Mutations at the interface of a nanobody with GlcG

This site on GlcG, a Glc operon protein from Gammaproteobacteria, poses a problem of mixed chemistry. Leucines and alanines on its helices and strands lie beside exposed backbone groups and charged side chains, so a binder has to cover nonpolar surface without leaving buried polar groups unpaired.

The target sequence is: MHSRPSLDAQEITALLDAALAEAGRNEWLVSIAVVDDGGHLLAFRRLPGATPSSAQIAIDKARSAALTRRPTRFFADMLSTGQPGAAFLHNVMPMPGGLPLLHEGQCLGGIAASGVRADFDEQIATAGIAALALTEQRHN

The starting nanobody (VHH) is: QLQLVESGGGLVQAGGSLRLSCTASGSTDYEGWFRQGPGKEREFVAYIYVIFGLTYYADSVKGRFTISRDNAKNTLYLQMNSLKSEDTAVYYCAAIKVFSSKDRVWGKGTRVTVSS

Structure prediction before any mutation:
């Protein structure tokens, strides 16, 4: 048996809150999802006014990123470069906006946004990850 | 024993350009730039998700600063264009060891002074 790192409650909250703050700064109405390394939902928010379809799409993007360990943009690029089979891959959402949460070669999960242009959805997810990157070391 | 060494700071006139470098002694997942101006708290400038090359910028520097990385040299860059007096600060390189880690590795800083 191996011990594997996993997201704790503070980290899950920080990811979601930072992504929500980025959406708020830009007045973007989106759904945001955080999933574990198995693609199961850890946190979710649909902003009032975000389209209903954005809810499942955000979850699907986050799951796709976690299970494939790639940004969902990777599969969107496959479609745009003449590889239409990307649309039929199991557990793949070929739309930008989902990012894997990698740590020292291990996947901790995924984060995604949906509801605005796909590059803005990806910007929201990138901002979420920045919260963990921006966490300051506390001094005692 | 990850270590970060910044260079490239200096005195520059407003409207000018400067490129900062930060060399890492080992592998990282996330790297970024922070700055601390006179009498101010340290603030975020930019970061890169190293393996995928995804970047994120503070609003105050968008369009003027570009973060990039030479992975072969383990070197992070900050290209600073259209510099303003409010960009005067000590700039710190940081490497972030991910999720569940509260430890961040900092460089010693490099001073940038933008004169009017």
């Amino acid at each position: 048996m191996h011990s594997r790192p996993s997201l704790d409650a503070q980290e899950i909250t920080a990811l979601l809150d930072a992504a929500l703050a980025e959406a708020g700064r830009n007045e973007w109405l989106v759904s945001i999802a955080v999933v574990d390394d198995g693609g199961h939902l850890l946190a979710f928010r649909r902003l009032p006014g975000a389209t209903p379809s954005s809810a499942q799409i955000a979850i699907d993007k986050a799951r796709s990123a976690a299970l494939t360990r790639r940004p969902t943009r990777f599969f969107a690029d496959m479609l745009s470069t003449g590889q239409p089979g990307a649309a039929f891959l199991h557990n793949v959402m070929p739309m930008p906006g989902g990012l894997p949460l990698l740590h020292e070669g291990q996947c901790l999960g995924g984060i995604a946004a949906s509801g605005v242009r796909a590059d803005f959805d990806e910007q929201i997810a990138t901002a979420g990850i920045a919260a963990l990157a921006l966490t300051e070391q506390r001094h005692n | 024993q990850l270590q970060l060494v910044e260079s490239g700071g200096g005195l520059v006139q407003a409207g000018g350009s400067l490129r900062l470098s930060c060399t890492a002694s080992g592998s990282t997942d996330y790297e970024g730039w922070f700055r601390q101006g006179p009498g101010k708290e340290r603030e975020f400038v930019a970061y890169i998700y190293v393996i995928f090359g995804l970047t994120y910028y503070a609003d105050s520097v968008k369009g003027r600063f570009t973060i990039s990385r030479d992975n072969a040299k383990n070197t992070l860059y900050l290209q600073m264009n259209s510099l303003k007096s409010e960009d005067t600060a000590v700039y710190y390189c940081a490497a972030i060891k991910v999720f569940s880690s509260k430890d961040r590795v900092w460089g010693k800083g490099t001073r940038v002074t933008v004169s009017s």

All structures and binding outcomes here are a model's computed predictions, not measurements. Residues are numbered sequentially along each chain, not by an antibody scheme. Mutations are always in the binder, and each mutant is built on and compared with the incumbent, the best design so far.

In the starting complex, binder D29, Y30 and Y49 hydrogen-bond to the target backbone between P100 and E104, with binder F52 and F99 covering nonpolar surface nearby. Binder Y47 and Y56 lie against the target's helices.

The first mutant, R104V, is predicted to be very harmful. The arginine hydrogen-bonds to the backbone of target A133, L134 and T135, whereas the valine mutant cannot be placed reliably on the target. A short, nonpolar side chain probably cannot replace these bonds at the end of the helix.

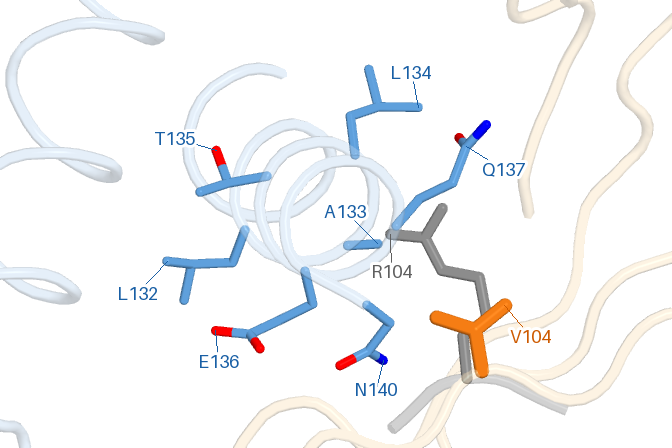
R104V beside target A133, L134 and T135, with the old side chain in gray, the new one in orange and target residues in blue. Each close-up shows one of several predicted models, with close polar atoms joined by dashes; the text goes by what most predictions agree on, which may be fewer bonds.

K97R is predicted to be harmless but no better, and is not kept. The lysine only grazes target H103 and E104, while the arginine gains a backbone hydrogen bond to H103 and a salt bridge with E104. These added contacts bring no evident advantage.

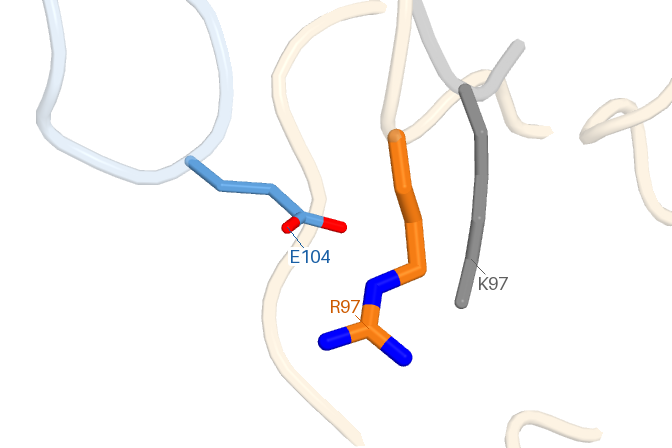
K97R beside target E104.

D29K scores far below the incumbent. The aspartate hydrogen-bonds to the backbone of target E104, and with lysine the model finds no dependable binding arrangement. A plausible reason is that a short hydrogen-bond acceptor suits this loop better than a long, positively charged donor.

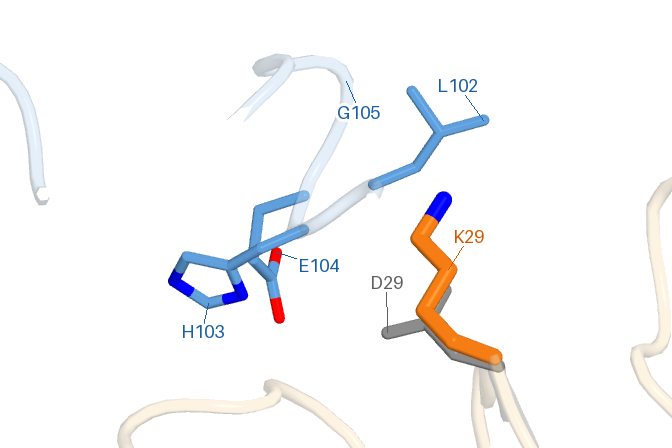
D29K beside target L102 to G105.

Together, Y49L and F99R are predicted to destabilize the complex severely, leaving its geometry uncertain. Y49L removes the hydroxyl that bonds to the backbone of target P100 and L102. F99R puts a charge where the ring lies against target L7, H103, L108 and L132. Either could account for the loss.

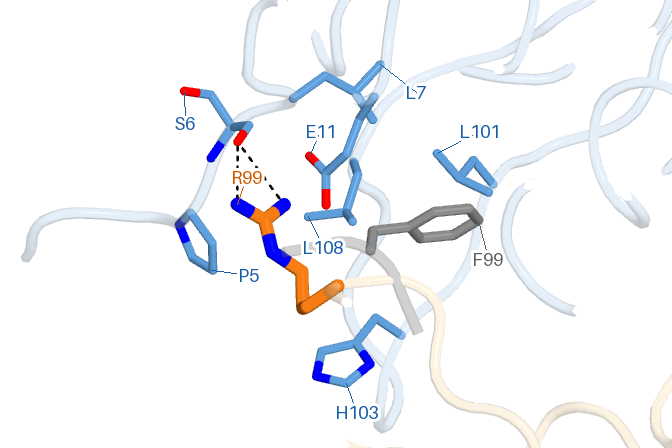
F99R among target L7, E11, L101, H103 and L108.

The pair Y30F and R104G also scores far below the incumbent, with no reliable placement. Phenylalanine lacks the hydroxyl that binder Y30 offers to the backbone of target L102, and glycine has no side chain to reach target A133 to T135. The result agrees with R104V, so it says little about Y30F alone.

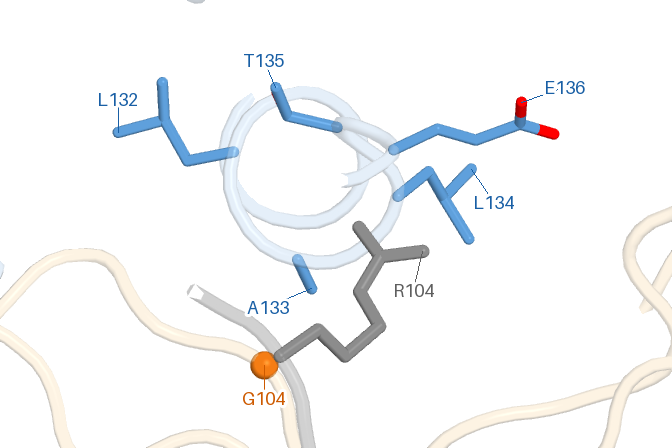
R104G, laid onto the earlier design's pose, beside target L132 to E136.

L54I with S101P is predicted to be helpful, and this mutant becomes the incumbent. Binder residue 54 moves from target L99 to P71 and T126, while the proline brushes target T135 and Q137 where serine has no consistent partner. Elsewhere, binder Y47 gains a hydrogen bond to the backbone of target A130, binder V98 meets target A133, and binder Y56 loses its bond to target R25. Isoleucine's branching may fit better, or proline may stiffen the binder loop, but the two effects are not separated.

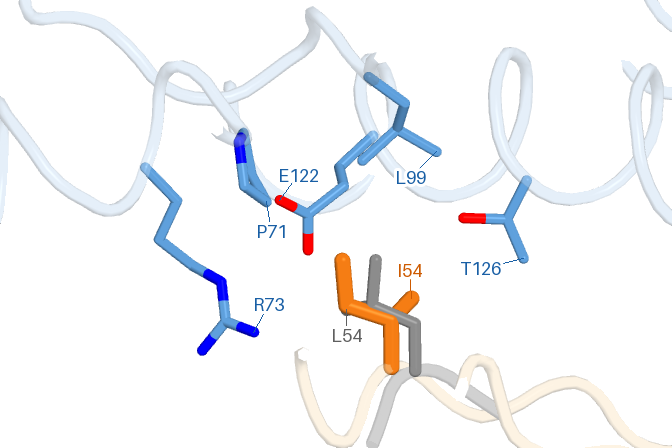
L54I among target P71, L99, E122 and T126.

Combining Y47F and F52L is predicted to be very harmful, and yields no trustworthy complex. In the incumbent, binder Y47 bonds to the backbone of target T126 and A130, and binder F52 covers target R70, P71, P100 and L102. The mutant gives up both a hydroxyl and a broad ring, so the cause is ambiguous.

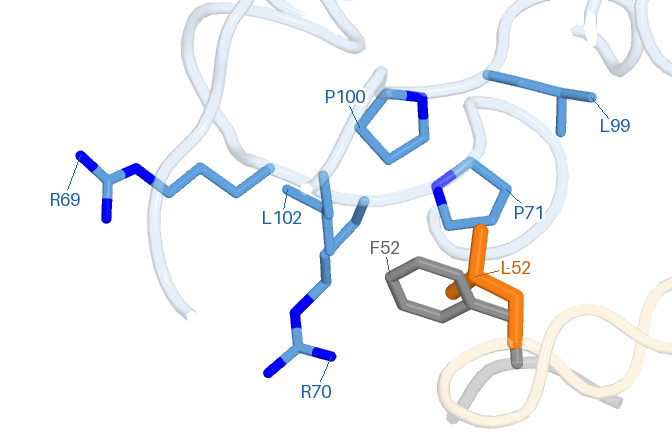
F52L, laid onto the earlier design's pose, near target R70, P71, P100 and L102.

Y47I scores above the incumbent and is carried forward. The tyrosine's hydrogen bonds to target T126 and A130 give way to light contact with target A130 and A133. Those bonds thus appear dispensable, which casts suspicion on F52L in the previous mutant. A compact aliphatic group may suit these alanines, although the contacts alone do not explain the gain.

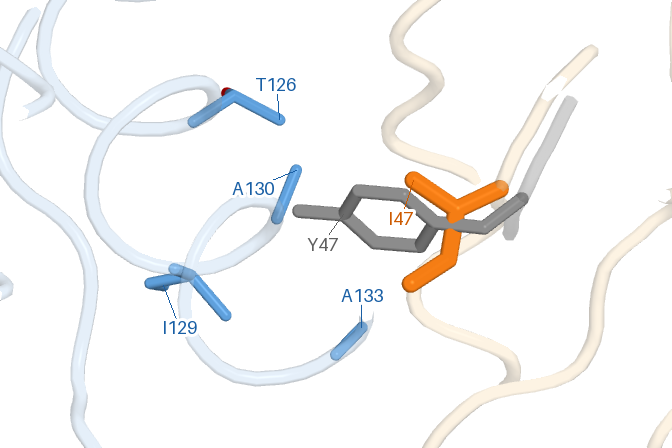
Y47I against target T126, I129, A130 and A133.

D29Y is predicted to destabilize the complex greatly. It removes the carboxylate that bonds to the backbone of target E104, and the binder's position becomes uncertain. Since neutral tyrosine fares as poorly as lysine, charge reversal cannot be the whole explanation, and small size or acceptor geometry probably matters.

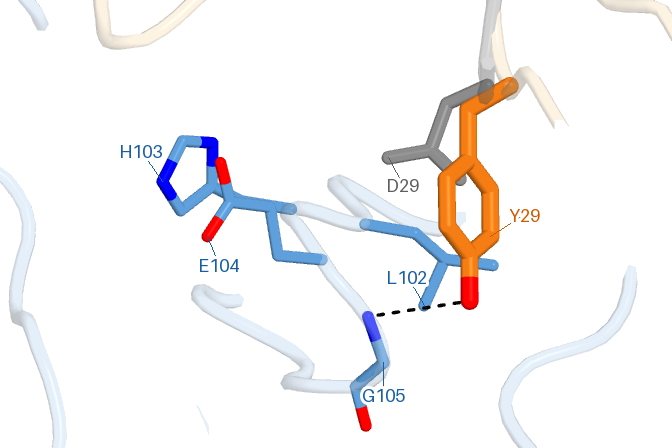
D29Y beside target L102 to G105.

I96T and F99L together are predicted to stabilize the complex, and both are kept. Binder I96 rests on target A133, whereas threonine only skims A133 and L134. At binder position 99, leucine gives up the ring's contacts with target L7, E11 and L108, retains L101 and L132, adds L102 and A133, and forms a backbone hydrogen bond to H103.

The surroundings shift too. Binder Y30 gains a bond to the backbone of target L102 and contact with A133, and binder I47 settles on target A130. Binder D29 and K97 lose their polar links to target E104, and binder F44 leaves target L134. Smaller side chains may let the loop sit closer to the target strand, though neither mutation can be credited alone.

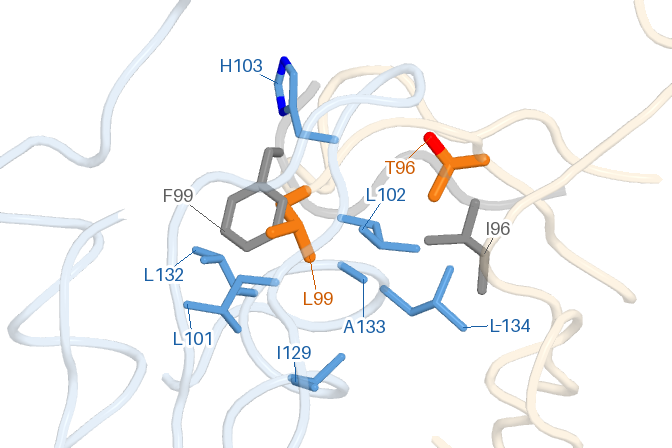
F99L and I96T near target L101, L102, H103, L132, A133 and L134.

With Y56V, the design scores far below the incumbent and has no well-defined bound position. The tyrosine hydrogen-bonds to target E22 and R25 while lying across Q123, T126, A127 and A130. Valine has no hydroxyl and is probably too short to span this helical surface.

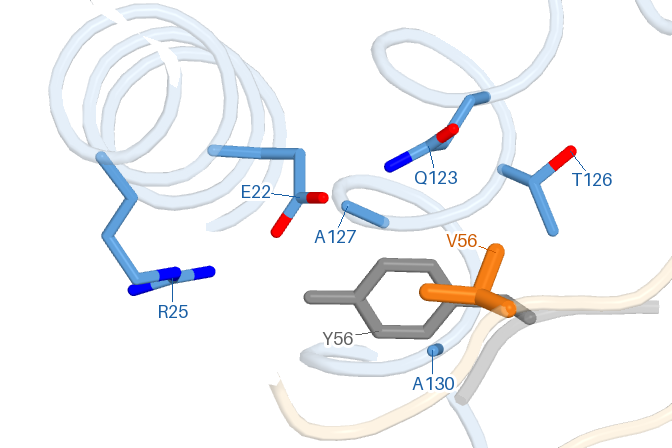
Y56V facing target E22, R25, Q123, T126, A127 and A130.

I54L with P101S, which restores two starting residues, is predicted to be very harmful. Leucine returns to target L99, abandoning isoleucine's contacts with target P71, E122 and T126. Binder residue 101 makes only glancing contact in either form. This supports the earlier gain from the pair, again without showing which member matters more.

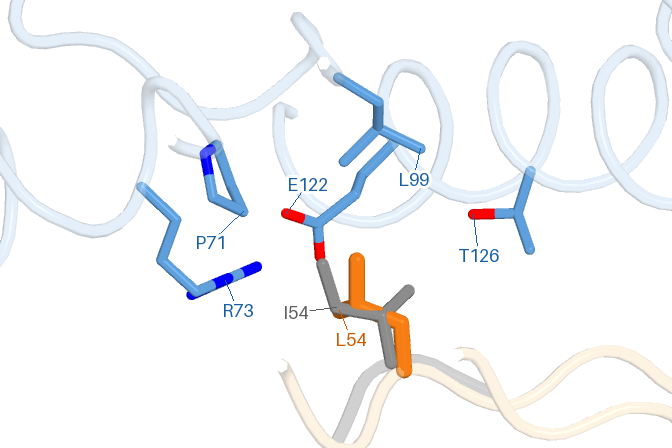
I54L among target P71, L99, E122 and T126.

The mutant carrying F52L and S100G falls far below the incumbent and cannot be positioned with confidence. It loses the ring that covers target R70, P71, P100 and L102. Binder S100 makes a main-chain hydrogen bond with target L132, which glycine could keep in principle, though perhaps in a looser loop. Both mutants containing F52L fare badly, which suggests a need for the ring without proving it.

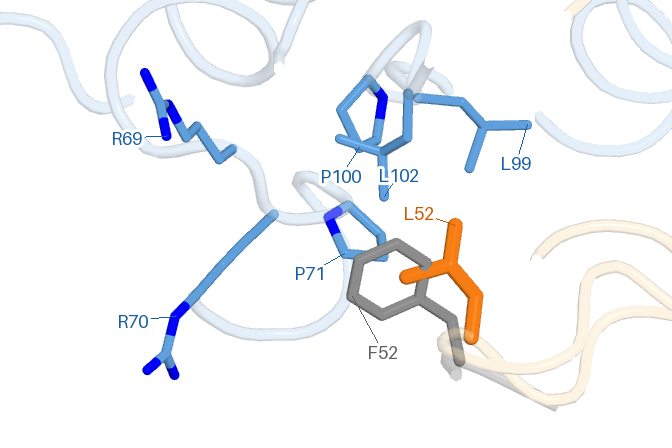
F52L near target R70, P71, P100 and L102.

V98G is predicted to be helpful and joins the incumbent. Valine presses against target H103 and E104, while glycine sits lightly beside target L102 to E104 and A133. Binder D29 recovers its hydrogen bond to the backbone of target E104, although binder D103 now approaches that same acidic residue. Removing the side chain may relieve crowding or allow a backbone shape that valine disfavors.

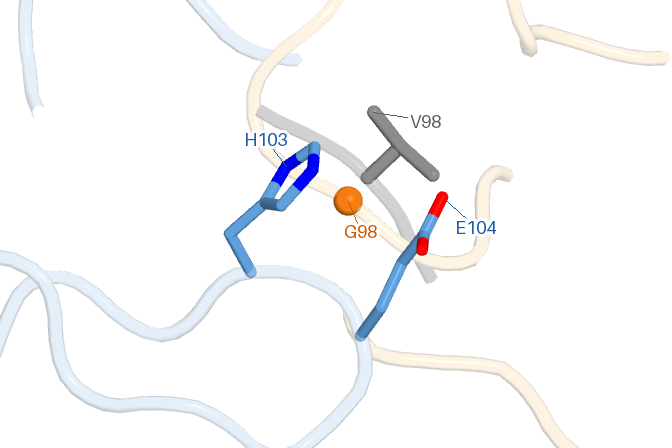
V98G beside target H103 and E104.

E31Y with L99Y is predicted to destabilize the complex sharply, and no convincing arrangement emerges. Binder E31 scarcely reaches target L134, whereas binder L99 nestles among target L101, L102 and L132. Either tyrosine could crowd the interface. Earlier designs accommodate phenylalanine at position 99, so a ring there is not an obvious cause in itself.

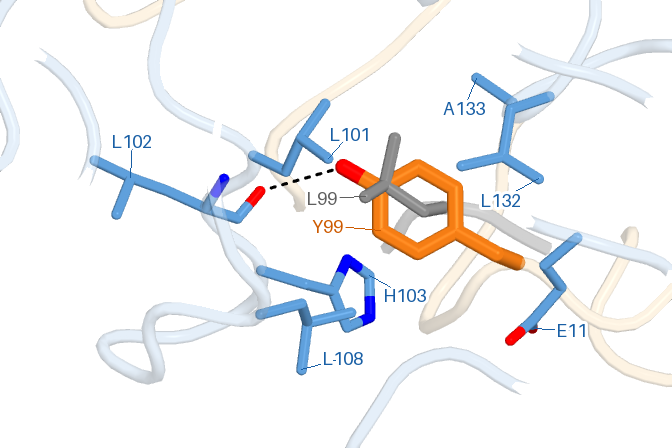
L99Y among target L101, L102, H103, L108 and L132.

K97R, tried on this newer background, scores level with the incumbent and is again left out. Lysine and arginine make the same main-chain hydrogen bond with target E104, which plausibly explains why the exchange matters so little.

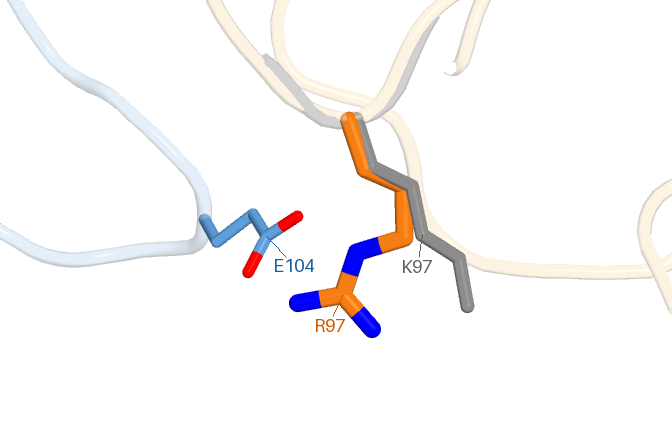
K97R next to target E104.

Y56I with A94G is predicted to be strongly harmful. Isoleucine keeps contact with target Q123 and T126 but loses A127, A130 and the hydrogen bonds to E22 and R25. Binder residue 94 stays at the fringe of target L134. Elsewhere, binder R104 shifts its backbone bonding from target L134 to L132 and A133, binder L99 gains contact with target H103, and binder D59 moves away from the like charge of target E22. Given Y56V, loss of the tyrosine is the likelier cause.

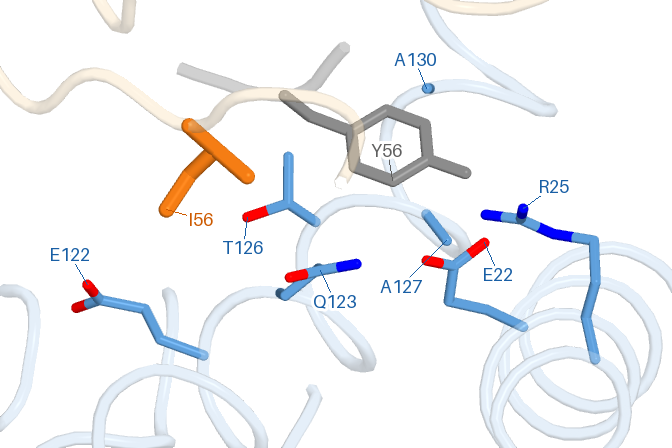
Y56I facing target E22, R25, Q123, T126, A127 and A130.

I54R with S100F scores far below the incumbent. Arginine forms a salt bridge with target E122, but loses isoleucine's contact with target P71 and approaches the positive charge of target R73. Phenylalanine reaches target E11, H103 and L108, where serine only brushes L132 and A133. Meanwhile, binder T96 and L99 lose contact with target A133 and L102, respectively. Repulsion or a displaced loop may outweigh the new contacts.

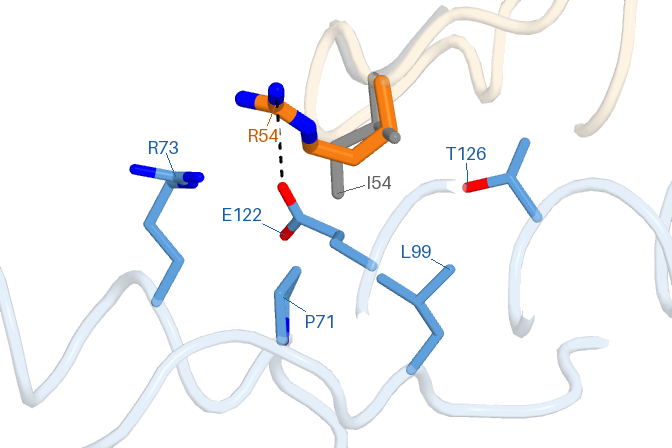
I54R among target P71, R73, E122 and T126.

The best design overall carries Y47I, L54I, I96T, V98G, F99L and S101P. It scores far above the starting nanobody, and its interface is predicted with confidence.

Its sequence is: QLQLVESGGGLVQAGGSLRLSCTASGSTDYEGWFRQGPGKEREFVAIIYVIFGITYYADSVKGRFTISRDNAKNTLYLQMNSLKSEDTAVYYCAATKGLSPKDRVWGKGTRVTVSS

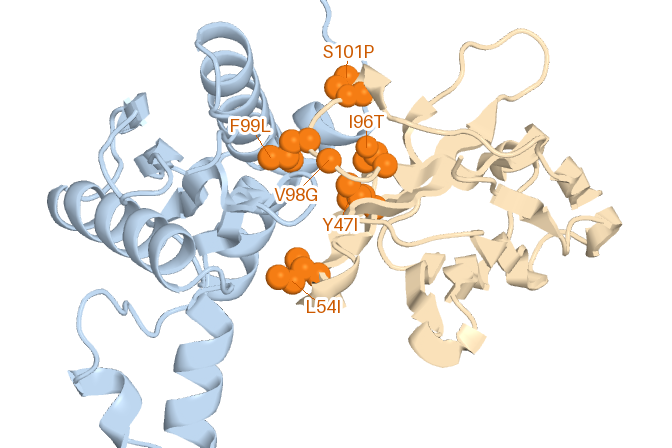
The whole final complex, with the target in pale blue, the binder in pale orange and side chains that differ from the start as orange spheres.

The predictions favor a binder that pairs polar side chains with GlcG's exposed backbone. Binder Y30 and Y49 bond to the target strand at P100 and L102, binder D29 to target E104, and binder R104 to target L134, with a salt bridge to target E136. Single mutations support the short acid at 29 and the arginine at 104, while the evidence for the two tyrosines comes from paired changes. Broad aromatic side chains are favored at binder 56, where tyrosine covers the helical surface and reaches target E22 and R25, and probably at binder 52, where phenylalanine spans target P71 and L102.

Elsewhere in the binder, the predictions favor compact residues: isoleucine at 47, glycine at 98, isoleucine at 54 together with proline at 101, and threonine at 96 together with leucine at 99. Position 97 accepts lysine or arginine. The changes to avoid are long or bulky replacements at 29, small nonpolar ones at 56 and 104 and, less certainly, positive charge at 54 or 99 and added bulk at 31, 99 or 100. On this target, an extra salt bridge need not improve predicted binding, and a smaller side chain with lighter contact sometimes does.